Target, a thioredoxin family protein from Brevibacillus: MEELSRTSIANILDPASSGKAAVFIYTPLCGTCKLAARMLEIVEQMLPGLPLYQVNINAMPELAEKWQVTSVPGLYLVERGVIAEKHFALHSVDFLYQQLKSFF

Starting nanobody, numbered sequentially along its chain: QVQLQESGGGLVQAGGSLRLSCAASGTTLSFGIMGWYRQAPGKEREFVAAIFESGNIIYADSVKGRFTISRDNAKNTVYLQMNSLKPEDTAVYYCAVFLINGRDGTLKHYWGQGTQVTVSS

Here is the predicted structure of the unmutated complex.
């Protein structure tokens, strides 16, 4: 997964220029975040080329405020700058595969 | 420690069938995600099918309806039944296992050595 830069976030939030994207919200000392990240790596092996990003929310508090992020881990599915879906129960590769396959 | 051994590849005419097997040792397959991948000469390795710990199954669109993945927990073996084979299915087929350690969050990938499938017209 690619780490989300401030440049990339501007493109994702722009309704005129962006398609669909998925953003994985984490913090560095979060055990469940580490597990969810590994599950998403497996999904990338099954669905190559997804616009799937990760972000350490402590390093991007402006996004935490904009998206009202109150918990980690989180998977935010975004279409044309608007949050279409939020997922917080990231407990299986099967679930994550189905959500990403159906959204993209 | 985990070892995967594929078998069942070979030469077959278009429209024919083959059954691939992947026997595992050093782990119990019901705890992992088992997958089949294939690689044709000059191409990137591509996903074919997977069976999850839950028993749920997914297929790549190119093989859906023709290929069936299954698992025999008593034999610690996963299978790929390939029907209605086409020349485009010609590739080395690899068995893979993905294991996530729930305690420390590490991901382990295990790959077999591959078995050749050749589909002639």
């Amino acid at each position: 997964m690619e780490e989300l830069s401030r440049t990339s976030i501007a493109n994702i939030l722009d309704p005129a220029s962006s398609g669909k994207a998925a953003v994985f919200i984490y913090t560095p000392l979060c055990g469940t975040c580490k597990l969810a990240a590994r599950m998403l790596e497996i999904v990338e092996q099954m669905l190559p080329g997804l616009p799937l990003y990760q972000v350490n929310i402590n390093a991007m508090p402006e996004l935490a405020e904009k998206w009202q992020v109150t918990s980690v881990p989180g998977l935010y599915l975004v279409e044309r700058g608007v949050i279409a879906e939020k997922h917080f129960a990231l407990h299986s590769v099967d679930f994550l595969y189905q959500q990403l396959k159906s959204f993209f | 420690q985990v070892q995967l051994q594929e078998s069942g590849g070979g030469l077959v005419q278009a429209g024919g069938s083959l059954r691939l097997s992947c026997a595992a040792s050093g782990t119990t397959l019901s705890f992992g995600i088992m997958g089949w991948y294939r690689q044709a000469p000059g191409k990137e390795r591509e996903f074919v099918a997977a069976i999850f710990e839950s028993g749920n199954i997914i297929y790549a669109d190119s093989v859906k309806g023709r290929f069936t993945i299954s698992r025999d927990n008593a034999k610690n073996t996963v299978y790929l039944q390939m029907n209605s084979l086409k020349p485009e299915d010609t590739a080395v087929y690899y068995c893979a296992v993905f294991l996530i350690n729930g305690r420390d969050g590490t991901l382990k990938h295990y790959w077999g050595q591959g078995t050749q499938v050749t589909v002639s017209s």

The nanobody sat against a largely helical face of the target. Its CDR3 covered the target's R38, M39 and I42, while CDR2 lay over M46, V93, D94 and Y97. Every structure and binding effect described here was computed, and none was measured in a laboratory. Each trial was compared with the reference, the best design up to that point, and mutations always refer to the binder.

Trial 1 combined A50V in CDR2 with I100A in CDR3, and predicted binding was reduced. A50 had only grazed the target's M46, whereas I100 had rested against R38, M39 and I42. The mutant could not be placed reliably on the target, so its contacts offered no explanation, although alanine would supply much less nonpolar surface than isoleucine.

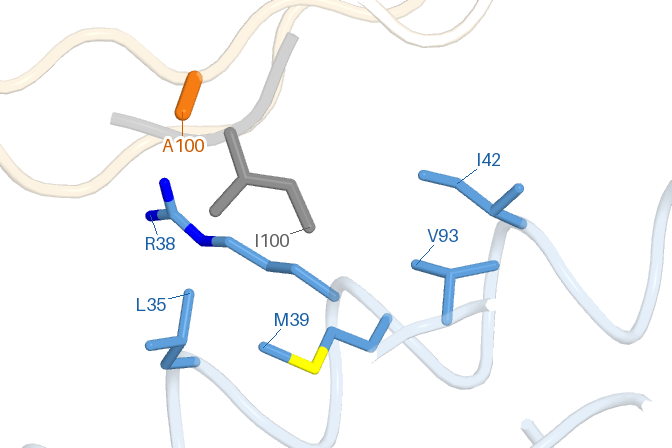
I100A beside the target's L35, R38, M39, I42 and V93, with the old side chain gray, the new one orange and target residues blue. These views use one predicted model apiece and draw its polar contacts as dashes; the description keeps to bonds found in a majority of the models.

Trial 2 introduced N56R in CDR2 and D104Y in CDR3, and came out ahead in the prediction. N56 had hydrogen-bonded to the target's D94; the longer, positive arginine formed a salt bridge there and reached Q98. Position 104 lost its backbone hydrogen bond to the target's K34. Elsewhere, the binder's Y37 gained a hydrogen bond to Q45 and L107 a backbone one to R38, while its D61 lost a salt bridge to K101. Charge pairing at D94 plausibly helped, though neither mutation was tested alone. Both entered the reference.

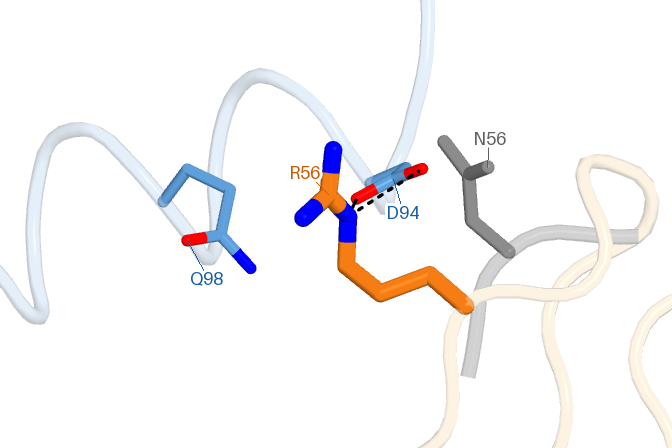
N56R with the target's D94 and Q98.

Trial 3 paired I100K and L107V in CDR3, and was predicted to bind worse. I100, which in this reference only brushed the target's V93, became a lysine lying against L35. L107 had covered R38, M39 and I42, but the shorter valine kept only I42 and lost the backbone hydrogen bond. Reduced coverage or a charge among nonpolar residues could have been responsible.

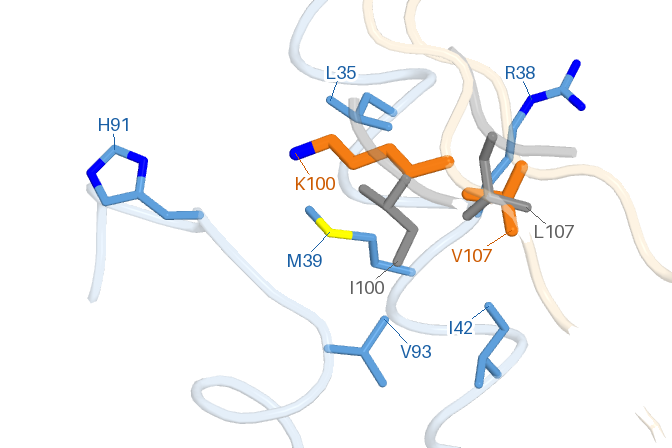
L107V and I100K near the target's L35, R38, M39 and I42.

Trial 4 tested H109D in CDR3, and predicted binding improved greatly. Histidine had made only glancing contact with the target's R38 and I42, whereas aspartate formed a salt bridge with R38. Because the mutation came alone, the gain belonged to it, most likely through that pairing of opposite charges. D109 was carried forward.

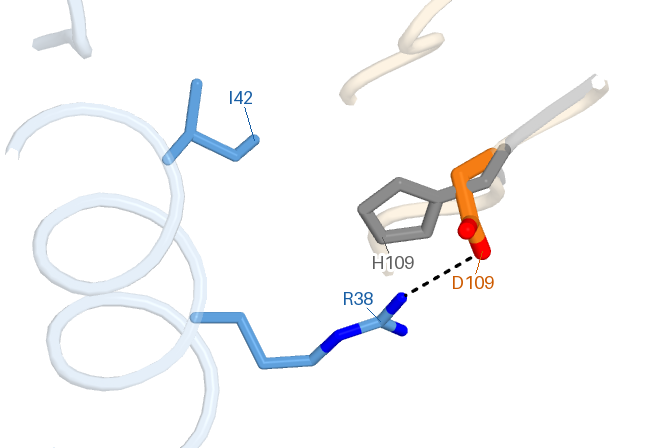
H109D with the target's R38 and I42.

In trial 5, G32A in CDR1 and I100V came out behind in the prediction. Binder position 32 made no lasting contact in either form. I100 now rested on the target's M39, but valine, one carbon smaller, only skimmed M39 and L35, suggesting that reach mattered.

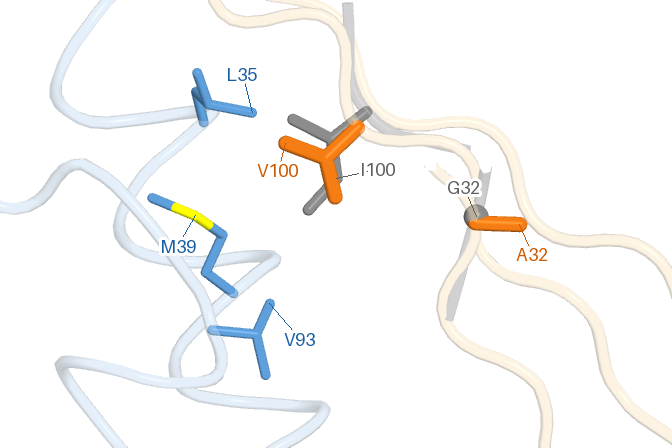
I100V and G32A with the target's L35, M39 and V93.

Trial 6 combined I33Y in CDR1 with D109E, and predicted binding fell sharply. Tyrosine traded isoleucine's contact with the target's V93 for I42 and M46, while glutamate kept the salt bridge to R38. The binder's L107 lost its packing against M39 and I42 and its backbone hydrogen bond. Either larger side chain may have disturbed the fit of CDR3.

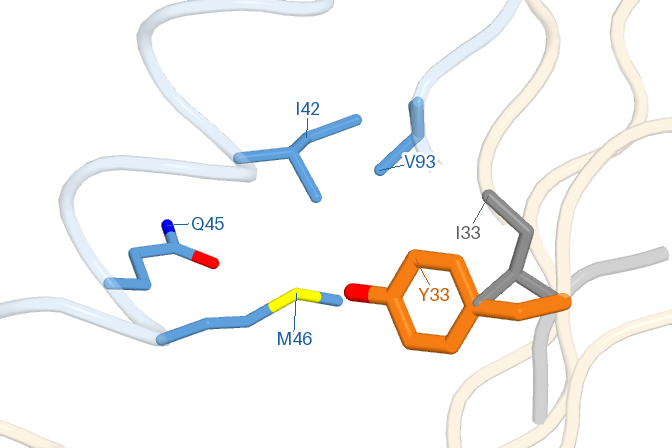
I33Y among the target's I42, Q45, M46 and V93.

With I33T in trial 7, predicted binding was essentially unchanged, and the reference stayed. Threonine only lightly touched the target's M46 and V93, so firm packing from this position appeared dispensable. L107's backbone hydrogen bond disappeared here too, a warning against blaming that loss alone for other outcomes.

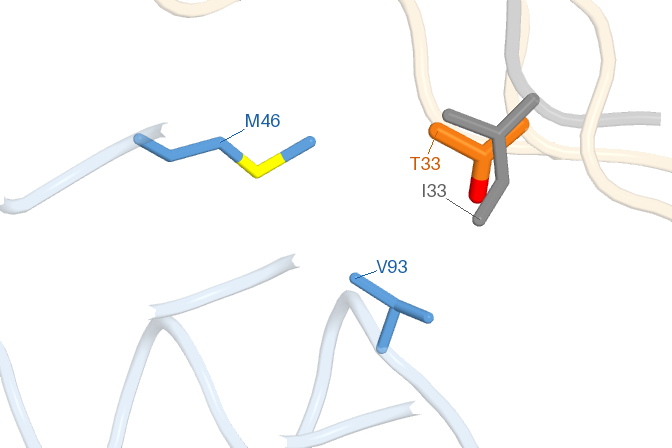
I33T with the target's M46 and V93.

Trial 8 made F98N and D109E in CDR3, and was predicted to bind worse. Asparagine still met the target's I42, but offered a small polar group in place of an aromatic ring. This time glutamate missed R38 and merely brushed I42 and Q45. Its extra carbon may have made the salt bridge less dependable, though D109E was never isolated.

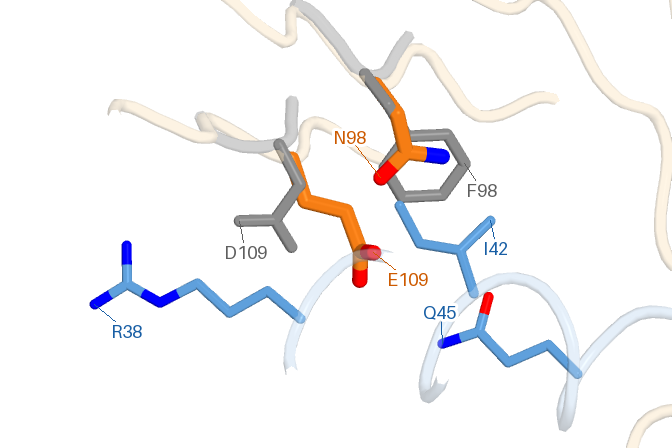
F98N and D109E with the target's R38, I42 and Q45.

Trial 9 tried T106N in CDR3, which reduced predicted binding. Threonine had grazed the target's L35, and asparagine made no persistent contact. So small a difference did little to explain the result; an effect on loop shape was possible.

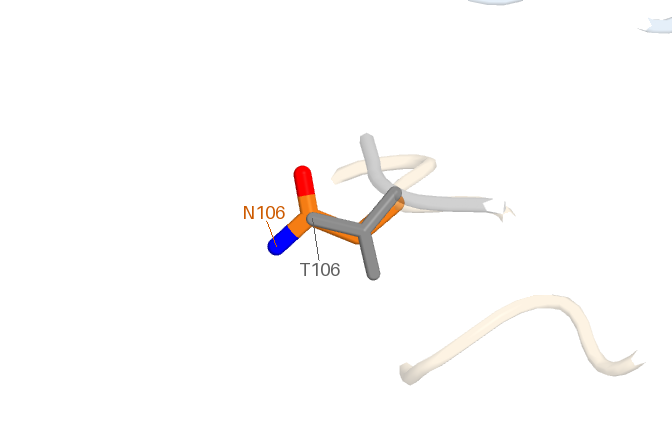
T106N, with no target residue close enough to be drawn.

In trial 10, S54H in CDR2 and T106Y came out far behind in the prediction. Histidine preserved serine's hydrogen bond to the target's D94 and added packing there, while tyrosine lost the light touch on L35. Elsewhere, the binder's Y37 lost its hydrogen bond to Q45, and I58 its contact with M46. The added bulk may have unsettled the wider interface.

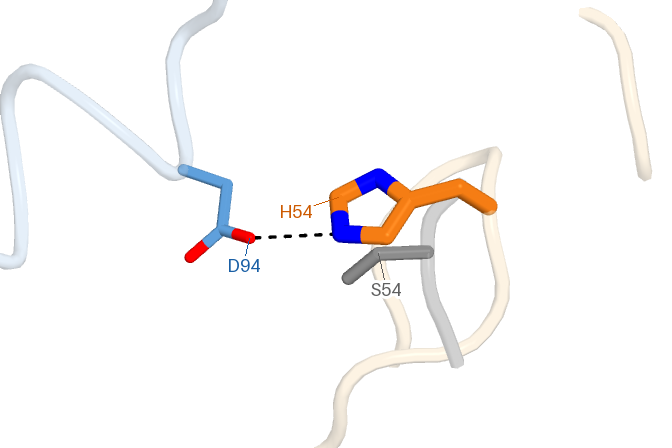
S54H beside the target's D94.

Trial 11 tested I100T alone, and predicted binding was reduced. The smaller, polar threonine lost the target's M39 and found no stable replacement. Together with the alanine, lysine and valine trials, this suggested that position 100 needed both length and nonpolar character.

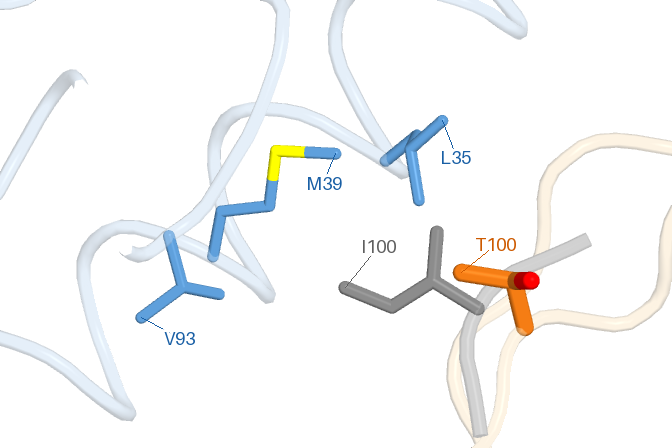
I100T with the target's L35, M39 and V93.

Trial 12 introduced F31N in CDR1 and G105L in CDR3, and was predicted to bind better. Neither residue at binder position 31 engaged the target consistently. G105 had just reached the target's L35, whereas leucine settled against its G31 and T32, and the binder's I100 gained packing on L35. The extended contact surface was a likely cause, although F31N could have contributed indirectly. Both mutations were kept.

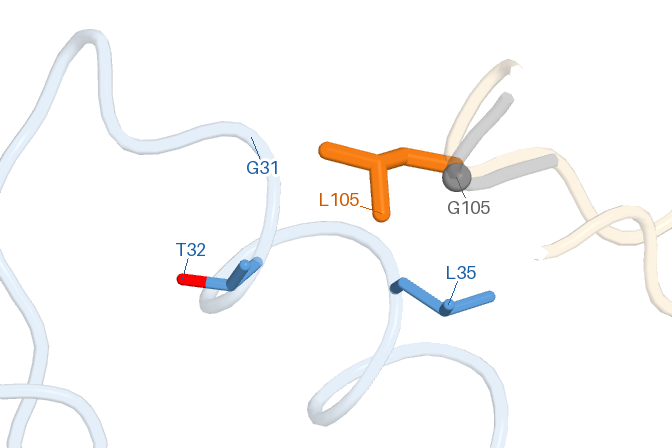
G105L with the target's G31, T32 and L35.

Trial 13 made F52P and R56D in CDR2, and predicted binding dropped steeply. F52 had spanned the target's M46, V93, D94 and Y97, and proline retained none of these contacts. D56 made a backbone hydrogen bond to D94, but replaced the salt bridge with two negative charges side by side. The whole binder shifted, and both lost packing and repulsion probably contributed.

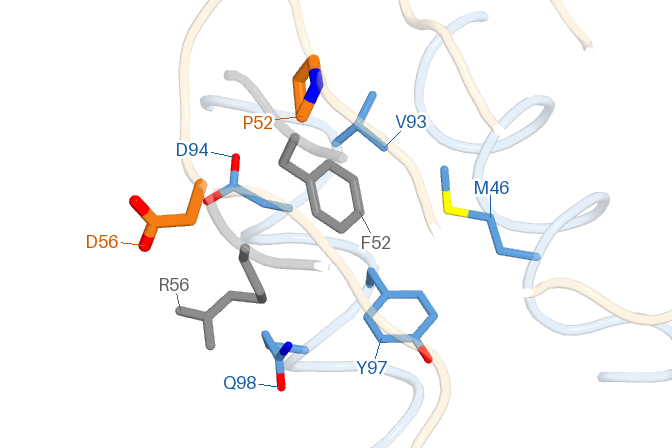
F52P and R56D with the target's M46, V93, D94, Y97 and Q98.

In trial 14, I58L in CDR2 and F98W were predicted to bind much worse. Leucine still lay against the target's M46 and Y97, and tryptophan against I42. The unchanged contact partners left the drop unexplained, though different branching or a larger ring might have fitted less well.

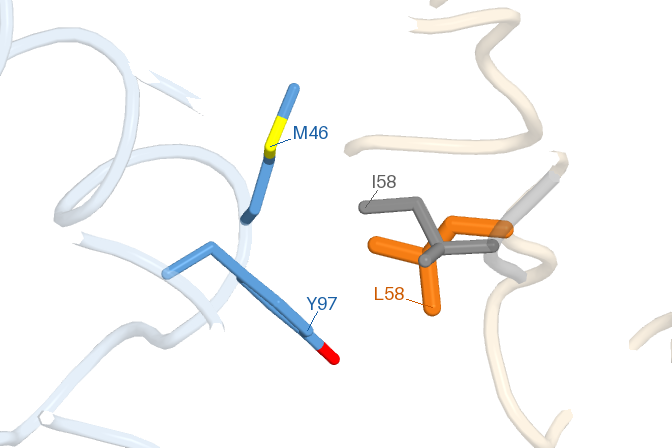
I58L with the target's M46 and Y97.

Trial 15 paired S54N with F98W, and came out behind in the prediction. Asparagine kept the hydrogen bond to the target's D94, and tryptophan again met I42. However, the binder's F52 lost contact with Y97, and L107 with M39. Two setbacks involving F98W hinted that tryptophan was too large, without proving it.

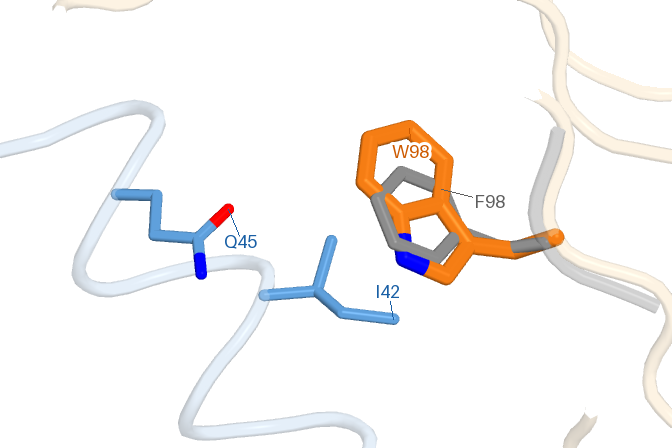
F98W with the target's I42 and Q45.

Trial 16 combined G102H and L105D in CDR3, and predicted binding stayed about the same. G102 had made no regular contact, whereas histidine leaned on the target's H91 and hydrogen-bonded to its backbone. Aspartate retained leucine's contacts with G31 and T32 and added L35. Either position 105 tolerated a charge or the two effects offset each other; neither mutation was kept.

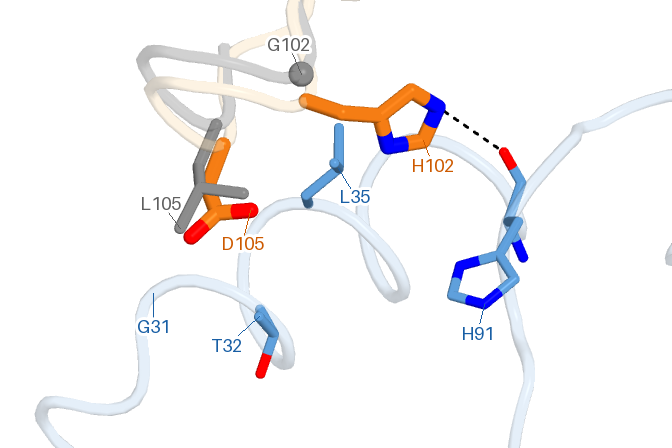
L105D and G102H with the target's G31, T32, L35 and H91.

The best design came from trial 12 and carried F31N, N56R, D104Y, G105L and H109D. It had a confidently modelled interface and was predicted to bind far better than the starting nanobody.

Final sequence: QVQLQESGGGLVQAGGSLRLSCAASGTTLSNGIMGWYRQAPGKEREFVAAIFESGRIIYADSVKGRFTISRDNAKNTVYLQMNSLKPEDTAVYYCAVFLINGRYLTLKDYWGQGTQVTVSS

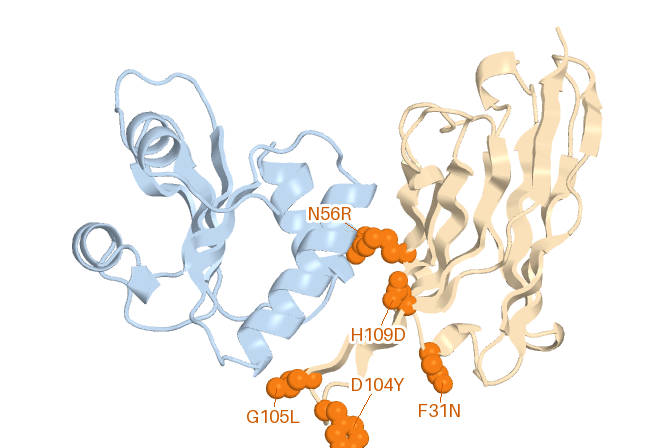
The final complex, with the target pale blue, the binder pale orange and side chains that differ from the start shown as orange spheres.

Against this target, the predictions favored a nonpolar core flanked by complementary charges. The clearest preference was for aspartate at binder position 109, facing the target's R38. Arginine at 56, supported by a small hydrogen-bonding serine at 54, suited the target's D94. Between these sites, the binder's aromatic F52 and aliphatic I58 covered M46 and Y97, F98 covered I42, and the long nonpolar I100 and L107 covered L35, M39 and I42. From the framework, F47 met M46 and Y37 hydrogen-bonded to Q45. A side chain at 105 reaching the target's G31 and T32 appeared useful, perhaps without needing to be leucine.

The predictions argued against shortening or charging position 100, replacing T106 with asparagine or tyrosine, and setting an acid beside the target's D94. Designs with more bulk at 33, 54, 98 or 109, or less at 52, 98 or 107, also fared worse, although all that evidence came from paired mutations.